# Side-chain changes in a minibinder against a MarR family regulator

The binder covered a patch of a putative MarR family transcriptional regulator from Bacteroidota, formed by a long helical stretch, the end of another helix and an adjoining loop. Small and nonpolar residues lay there among charged ones. Nothing was assayed: all structures and effects on binding were computed predictions.

Target sequence: MTAEKLGDILFYSLEKSIKSYRQFAQRNITKAGFDITIDQWLLLKTLQEDPEATQQQIADKVFKDYASITRMIDLLVKKKLLKRKPHPEDRRRFALTVTADAETLIEGVQPLVEANRRQALQGINLQDVQVLREVLEQMISNCQN

Starting binder, 94 residues: SSEEEKKIAKELMRLLREILRYQMKLAKVLGDKENIKKIEKLEKEKKVTIEVARKSFQVQMALLKGAKTPEEQAMFKEVKKAWLKLARVFYASQ

Here is the predicted structure of the unmutated complex.
Amino acid sequence: MTAEKLGDILFYSLEKSIKSYRQFAQRNITKAGFDITIDQWLLLKTLQEDPEATQQQIADKVFKDYASITRMIDLLVKKKLLKRKPHPEDRRRFALTVTADAETLIEGVQPLVEANRRQALQGINLQDVQVLREVLEQMISNCQN
Amino acid sequence: SSEEEKKIAKELMRLLREILRYQMKLAKVLGDKENIKKIEKLEKEKKVTIEVARKSFQVQMALLKGAKTPEEQAMFKEVKKAWLKLARVFYASQ
């Protein structure tokens, strides 16, 4: 087995780039005084877009395991950013509702989220971003099935 | 440039004054003495810093919790709209 440098591995670079972006974005969110993590923001956005999302569907979209999402939901209920009720059609599940506080928080953070994205893409032309999106979509497709 | 920075700073102050006007109107309707004092302190600020933006958002969240009637909730929507105008300019300029 030959030694391979991590910097020559495309997927290592992809992981490093997204980890770097997430740390950068979180520092800016925290510095601005928004008491929310990027994962909490994603969870709330997921429910805002799909109020009927199951916990497993949320976990898939936020890229976390089920147990992690359960703990995050508990925290958000405690912070009054989510409400949890028995599901009206399946009593073994909960119906989750984004609160008015959470909606206002999500909306208030959005301009900063957009500014973070623009700053992270600074110096990269739009054509290259479009090609990157297409490449990433093909890579995802190749890894399914 | 220094001229662009001065223009942005003037726009931010105009937007802050707009927010505070809507916030004060709602705070008075609610009888929220604590937030009236916070708004009065913000009215004395001479520039929009990250701390000023943070404090104005904290007032917004407090007023959200106090707005119960449909009329008060409609007033809150104007507070929120005004704050978003400032936030878009402020965070883009950082």

The binder's third helix ran from target Lys31, Ala32, Gly33 and Phe34 to target Asp101 and Thr104. Its fourth helix covered target Glu107, Gly108, Pro111 and Leu112. A script chose the changes, and each candidate was compared with the parent sequence, meaning the best design up to that point.

## Trp83Phe/Tyr91Phe

In the binder's fourth helix, Trp83 lay on target Gly108, and Tyr91 met target Ala32, Phe34, Pro111 and Leu112. As a result of Trp83Phe/Tyr91Phe, predicted affinity decreased sharply, and the pair was dropped. No reliable complex emerged. The smaller ring at 83, the missing hydroxyl at 91, or both could have been responsible.

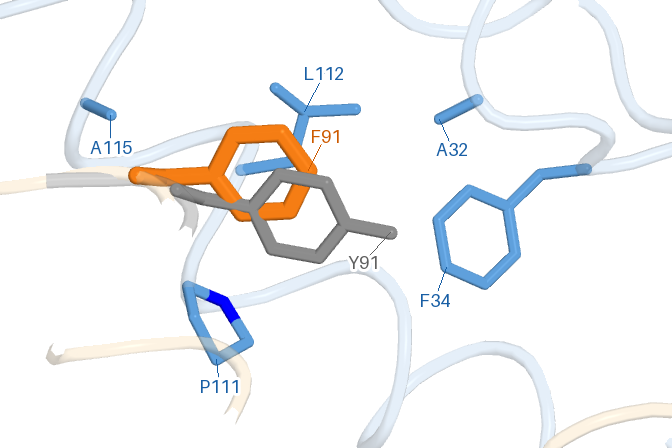
Tyr91Phe overlaid on the parent's pose near target Ala32, Phe34, Pro111 and Leu112, with the old side chain gray, the new one orange and target residues blue. These views use one predicted model apiece and draw its polar contacts as dashes; the text counts only contacts that most of the models share.

## Tyr91Leu

This change removed the ring that spanned the target's Phe34 loop and Pro111 helix. Introduced into this binder, Tyr91Leu was a major setback for predicted binding and was not kept. The binder's placement became uncertain, perhaps because leucine was too short to bridge those surfaces.

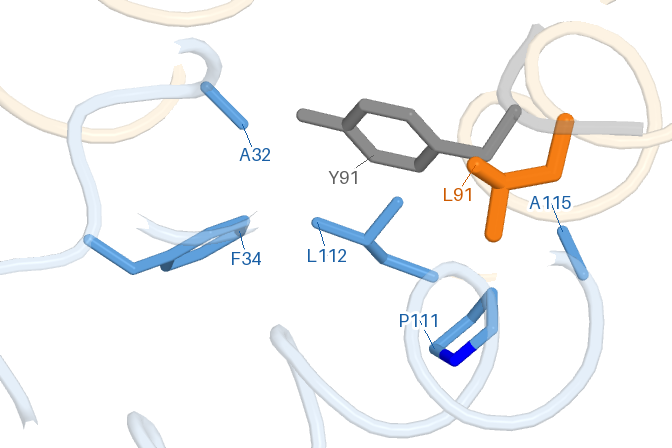
Tyr91Leu overlaid on the parent's pose, with target Ala32, Phe34, Pro111 and Leu112.

## Arg54Pro/Ala74Lys

Binder Arg54, in the third helix, hydrogen-bonded to the backbone of target Lys31 and touched Gly33; binder Ala74 had no lasting contact. Versus the parent sequence, this candidate was predicted to be much the weaker binder and was discarded. Pro54 met target Ala32, and binder Trp83 traded packing on target Gly108 for a backbone hydrogen bond. Proline may have distorted the helix, although its effect was not isolated.

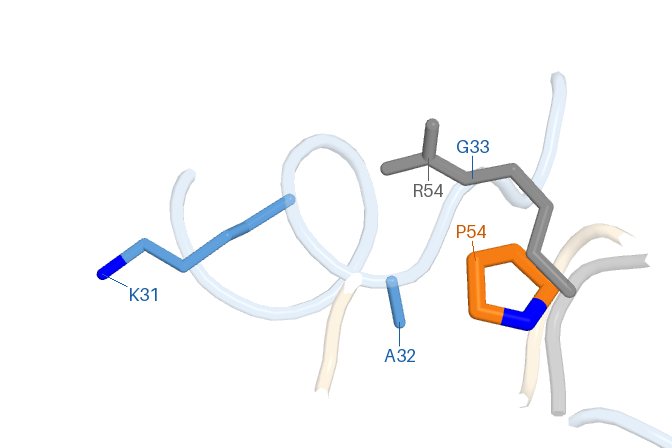
Arg54Pro beside target Lys31, Ala32 and Gly33.

## Ala87Gly

The methyl group of binder Ala87 rested on target Pro111. The Ala87Gly candidate was modelled to bind far less tightly than the parent sequence, which stayed in place. No dependable pose was found. Glycine probably cost both a close contact and some stability in the fourth helix.

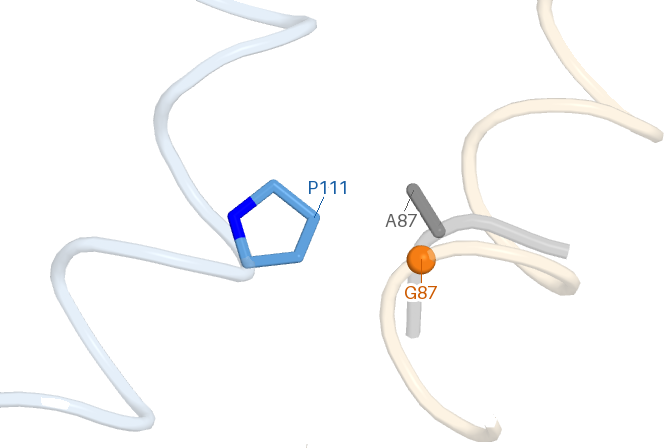
Ala87Gly overlaid on the parent's pose, with target Pro111.

## Phe57Tyr/Leu64Phe

In the third helix, binder Phe57 contacted target Phe34, Leu105 and Gly108, while binder Leu64 contacted target Asp101 and Thr104. The candidate's computed affinity sank below that of the parent sequence, and it was set aside. Tyr57 retained only target Phe34, Phe64 added target Ala100, and binder Met61 lost target Asp101. The hydroxyl may have suited the nonpolar site poorly, but either change could have contributed.

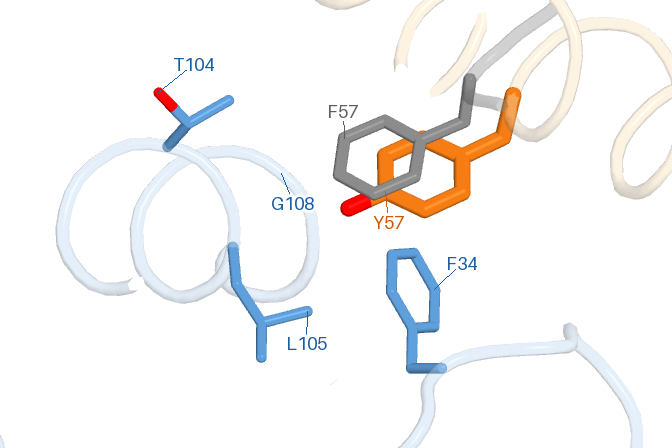
Phe57Tyr among target Phe34, Thr104, Leu105 and Gly108.

## Arg54Leu/Arg88Leu

Binder Arg54 reached target Lys31 and Gly33, and binder Arg88 leaned on target Pro111. With both changed to leucine, predicted affinity decreased steeply, so the arginines stayed. The complex could not be modelled with confidence. Lost reach or lost positive charge may have mattered.

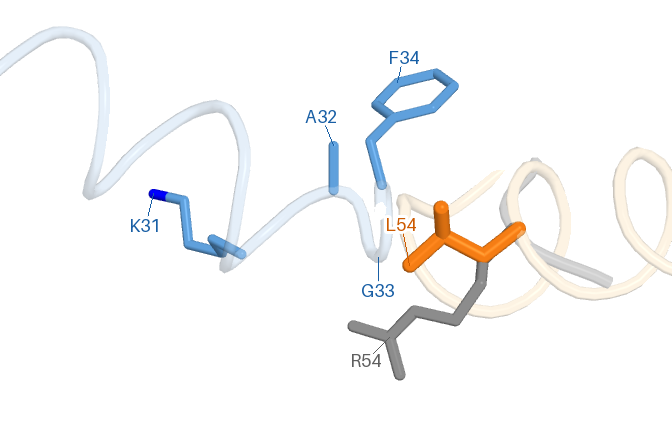
Arg54Leu overlaid on the parent's pose, with target Lys31 through Phe34.

## Leu64Phe/Ala87Ile

Binder Leu64 lay against target Asp101 and Thr104, and binder Ala87 against target Pro111. Enlarging both was a severe setback for modelled binding and was not retained. No clear pose resulted. Branched isoleucine may have crowded the proline, though it was never tried alone.

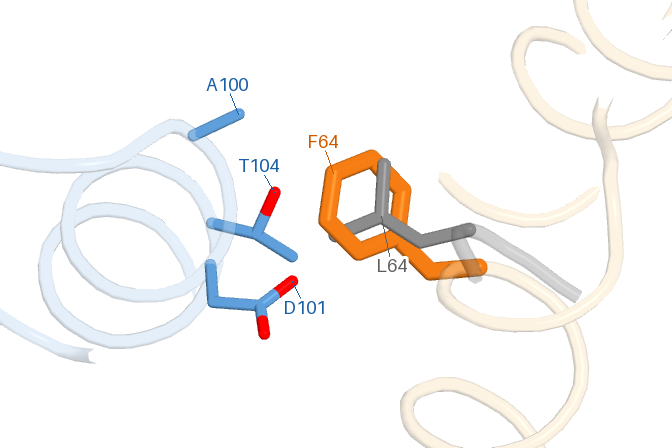
Leu64Phe beside target Ala100, Asp101 and Thr104.

## Phe76Gln/Arg88Trp

In the fourth helix, binder Phe76 grazed target Thr104, and binder Arg88 touched target Pro111. Versus the parent sequence, this candidate was expected to be a far weaker binder and was rejected. Its placement was unreliable, so contacts could not explain the loss.

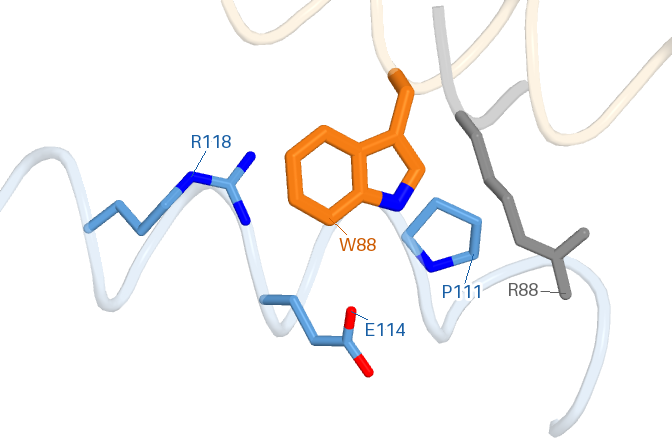
Arg88Trp with target Pro111, Glu114 and Arg118.

## Phe76Asn

Here binder Phe76, which only brushed target Thr104, was changed alone. The candidate was predicted to bind much less tightly than the parent sequence and was dropped. It had no convincing pose. So slight a contact hardly explained the result; the ring may have supported the binder's own fold.

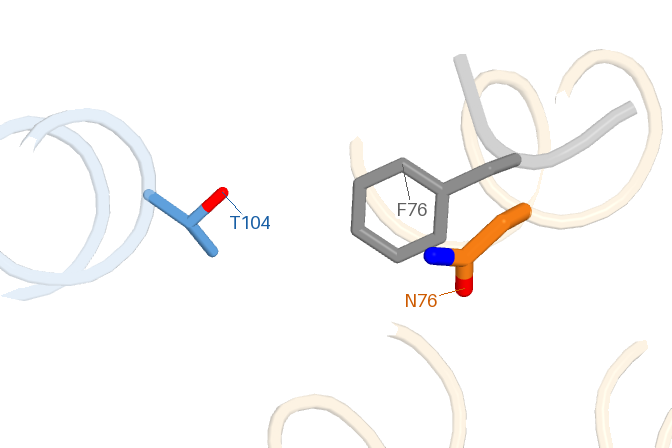
Phe76Asn near target Thr104.

## Leu64Met

Binder Leu64 sat against target Asp101 and Thr104. The Leu64Met candidate's predicted affinity sank far below that of the parent sequence, so leucine stayed. Met64 kept Asp101 but lost Thr104, suggesting that a flexible, unbranched chain filled this spot less well.

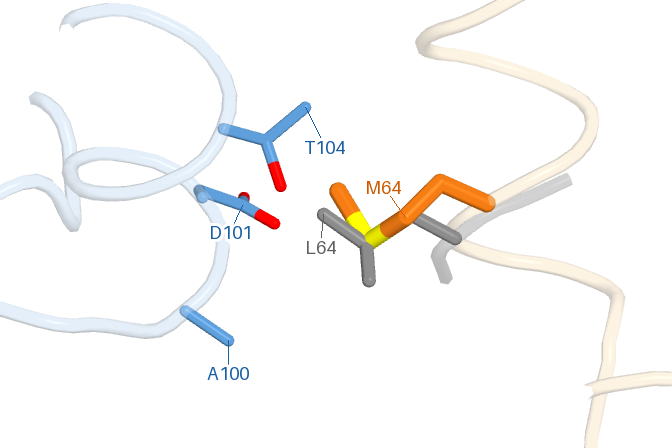
Leu64Met beside target Ala100, Asp101 and Thr104.

## Leu64Tyr/Ala87Ile

Tyrosine replaced the leucine on target Asp101 and Thr104, and isoleucine replaced the alanine on target Pro111. As a result, computed affinity decreased greatly, and neither change was kept. The binding geometry was unresolved. Excess bulk at either position was a plausible cause.

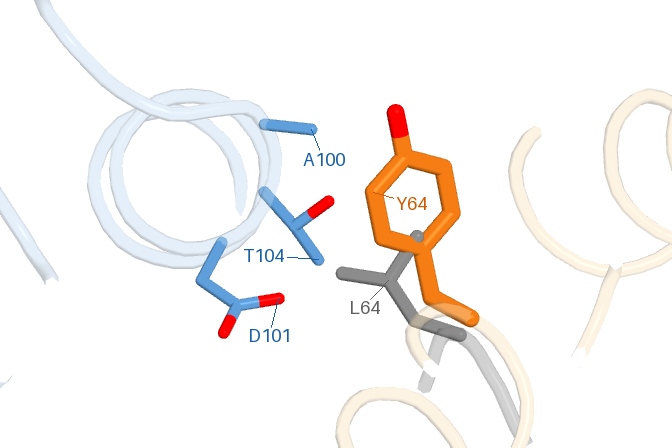
Leu64Tyr with target Ala100, Asp101 and Thr104.

## Ile50Val/Arg88Met

Binder Ile50, in the third helix, covered target Lys31 and Ala32, while binder Arg88 met target Pro111. Introduced together, these changes were a large setback for predicted binding and were discarded. No trustworthy pose emerged. Every candidate lacking Arg88 fared badly, hinting that it mattered, but each carried a second change.

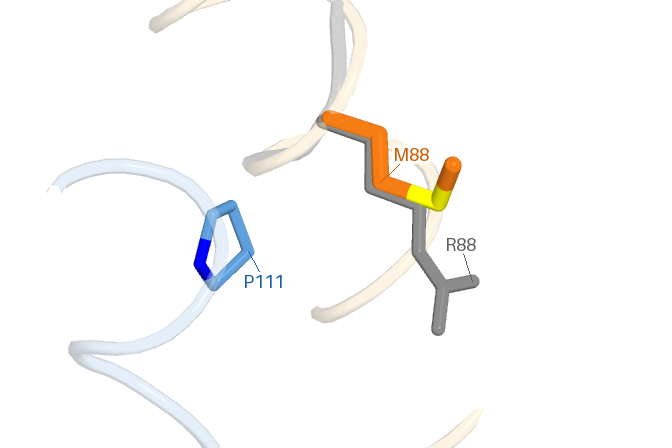
Arg88Met overlaid on the parent's pose, with target Pro111.

## Trp83Thr

The broad ring system of binder Trp83 covered target Gly108. Versus the parent sequence, the Trp83Thr candidate was predicted to be by far the weaker binder and went no further. It could not be placed reliably. Glycine leaves a helix's backbone exposed, and threonine was probably too small to reach it.

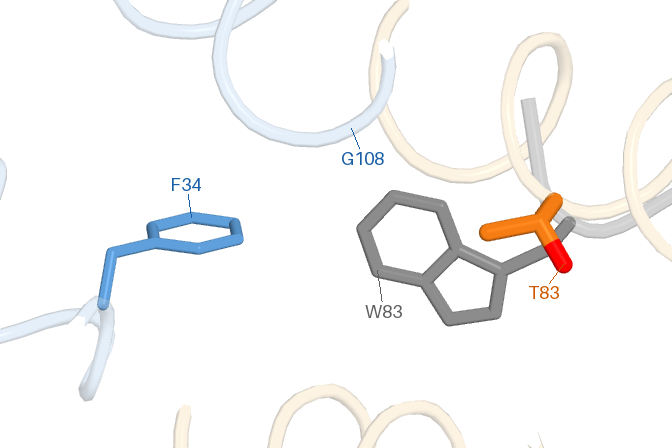
Trp83Thr overlaid on the parent's pose, with target Phe34 and Gly108.

## Ile50Glu

Binder Ile50 offered a nonpolar surface to target Lys31 and Ala32. The Ile50Glu candidate was modelled to bind less tightly than the parent sequence and was not adopted. Glu50 kept both contacts and formed a salt bridge with Lys31, which perhaps failed to repay the cost of partly burying a charge.

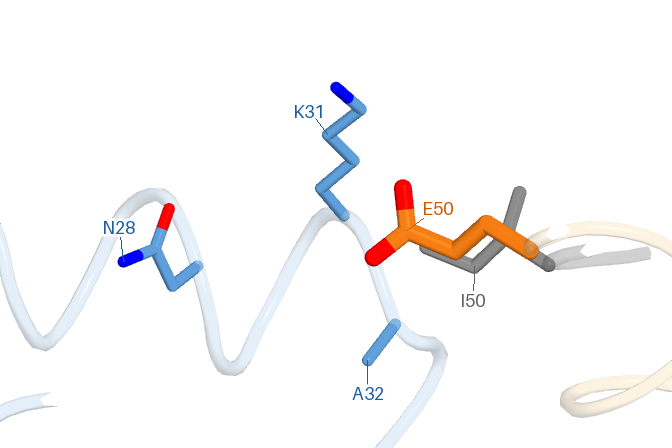
Ile50Glu near target Asn28, Lys31 and Ala32.

## Gln60Ile

Binder Gln60, in the third helix, scarcely reached target Thr104. The Gln60Ile candidate's predicted affinity rose above that of the parent sequence, which it replaced. Ile60 was just as marginal a contact. Elsewhere, binder Lys65 gained a salt bridge with target Asp101, binder Trp83 hydrogen-bonded to the backbone of target Gly108, and binder Lys80 stopped packing against target Glu107. Isoleucine may have acted indirectly, by adjusting how the helices sat.

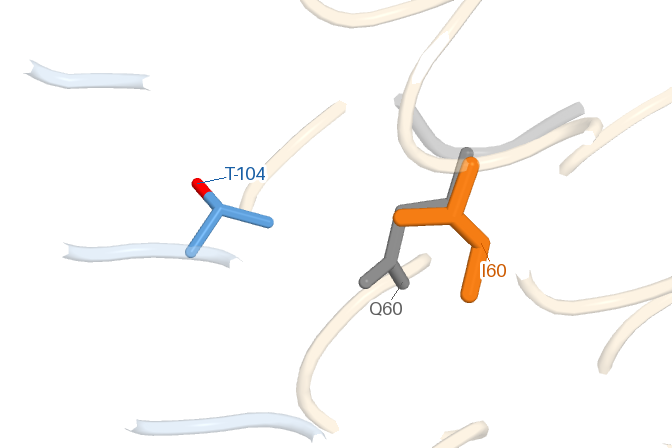
Gln60Ile near target Thr104.

## Ala67Val/Leu84Val

Binder Ala67 lay in a loop without a persistent target contact, and binder Leu84 pressed on target Glu107 and Pro111. As a result of Ala67Val/Leu84Val, predicted affinity increased, and both joined Gln60Ile in the parent sequence. Val67 still made no regular contact, and Val84 only skimmed the leucine's partners. Binder Phe57 gained target Thr104, and binder Lys80 again packed against target Glu107. A shorter residue at 84 may have let its neighbours settle closer, but the changes were not separated.

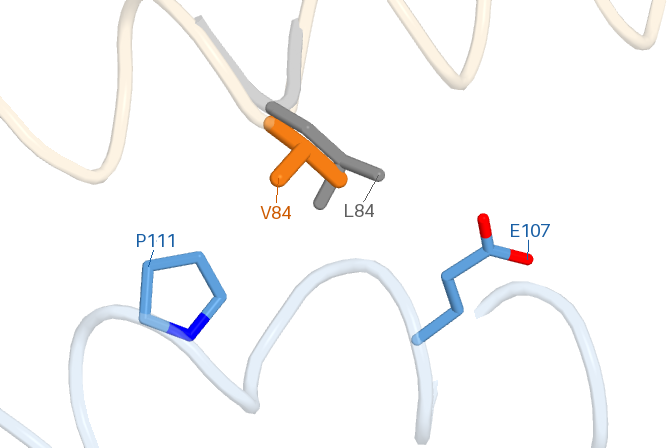
Leu84Val with target Glu107 and Pro111.

## Arg54Met/Trp83Tyr

In this parent sequence, Arg54 lay on target Ala32 and Gly33, and Trp83 both covered and hydrogen-bonded to target Gly108. Introduced into this binder, the pair was neutral for predicted binding and was not carried forward. Met54 touched target Gly33 and Phe34, Tyr83 covered target Gly108 without the hydrogen bond, and binder Tyr91 lost target Phe34. Aromatic coverage at 83 seemed to matter more than that bond.

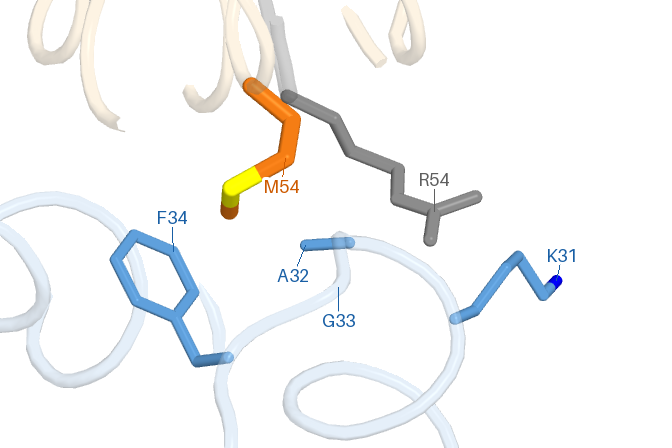
Arg54Met beside target Lys31 through Phe34.

## Ala87Tyr

A large ring replaced the binder methyl group facing target Pro111. The candidate's computed affinity sank far below that of the parent sequence, and alanine remained. Tyr87 reached target Phe34 as well as Pro111, and binder Arg88 gained a salt bridge with target Glu114. However, binder Trp83 lost its hydrogen bond, and binder Tyr91 lost target Ala32 and Phe34. The new ring apparently displaced its neighbours.

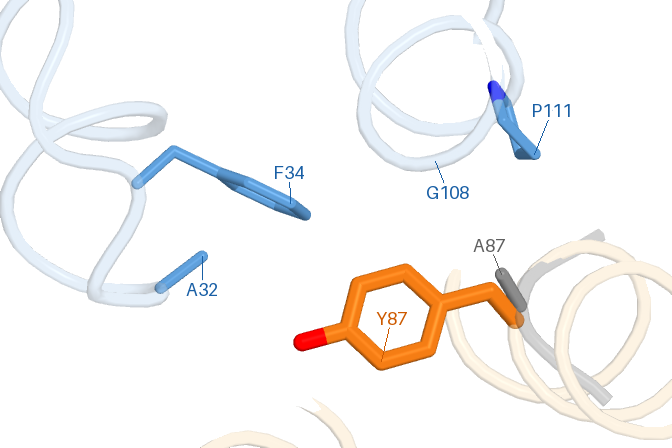
Ala87Tyr among target Ala32, Phe34, Gly108 and Pro111.

## Arg54Met

Binder Arg54, resting on target Ala32 and Gly33, was now changed alone. The candidate was predicted to bind about as tightly as the parent sequence, which was retained. Met54 shifted to target Gly33 and Phe34, while binder Phe57 lost target Thr104 and binder Tyr91 lost target Pro111. A long, flexible chain appeared sufficient here, even uncharged.

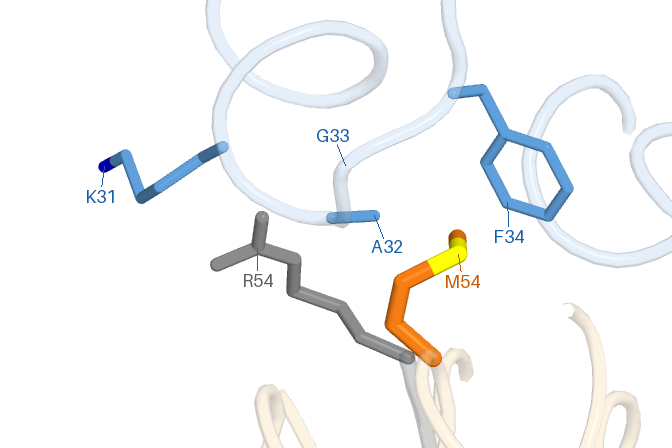
Arg54Met with target Lys31, Ala32, Gly33 and Phe34.

## The resulting design and the target's preferences

The best design carried Gln60Ile/Ala67Val/Leu84Val. It was predicted to bind far better than the start, with a confidently modelled interface.

Final sequence: SSEEEKKIAKELMRLLREILRYQMKLAKVLGDKENIKKIEKLEKEKKVTIEVARKSFQVIMALLKGVKTPEEQAMFKEVKKAWVKLARVFYASQ

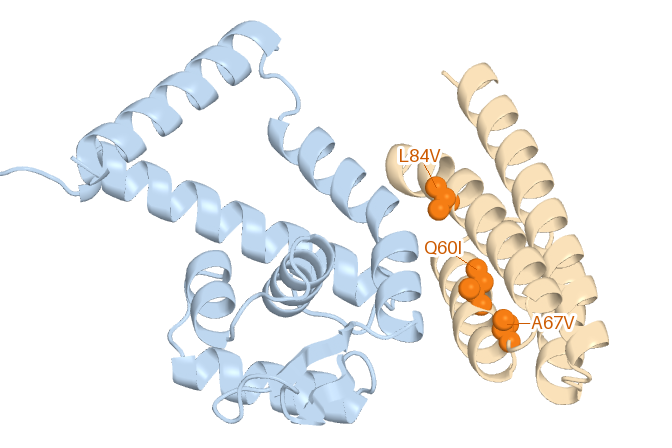
The final complex, with the target pale blue, the binder pale orange and side chains differing from the start as orange spheres.

The predictions favored an aromatic center on the binder: Phe57 against target Phe34 and Leu105, tryptophan or tyrosine at 83 over target Gly108, and Tyr91 between the target's loop and Pro111. Binder position 87 did best as alanine. Around these, they favored binder Ile50 on target Lys31 and Ala32, a long chain at 54, Leu64 near target Asp101, and Phe76 by target Thr104. Binder Met61, Arg88 and Lys80, the last salt-bridged to target Glu107, also lined the interface but were never varied alone.

Predicted gains came from isoleucine at the marginal position 60 and from the paired valines at 67 and 84. The predictions argued against removing the rings at 76, 83 or 91, shrinking or enlarging 87, putting methionine at 64 or glutamate at 50, and, less certainly, placing proline in the third helix. A new salt bridge did not by itself signal a better design.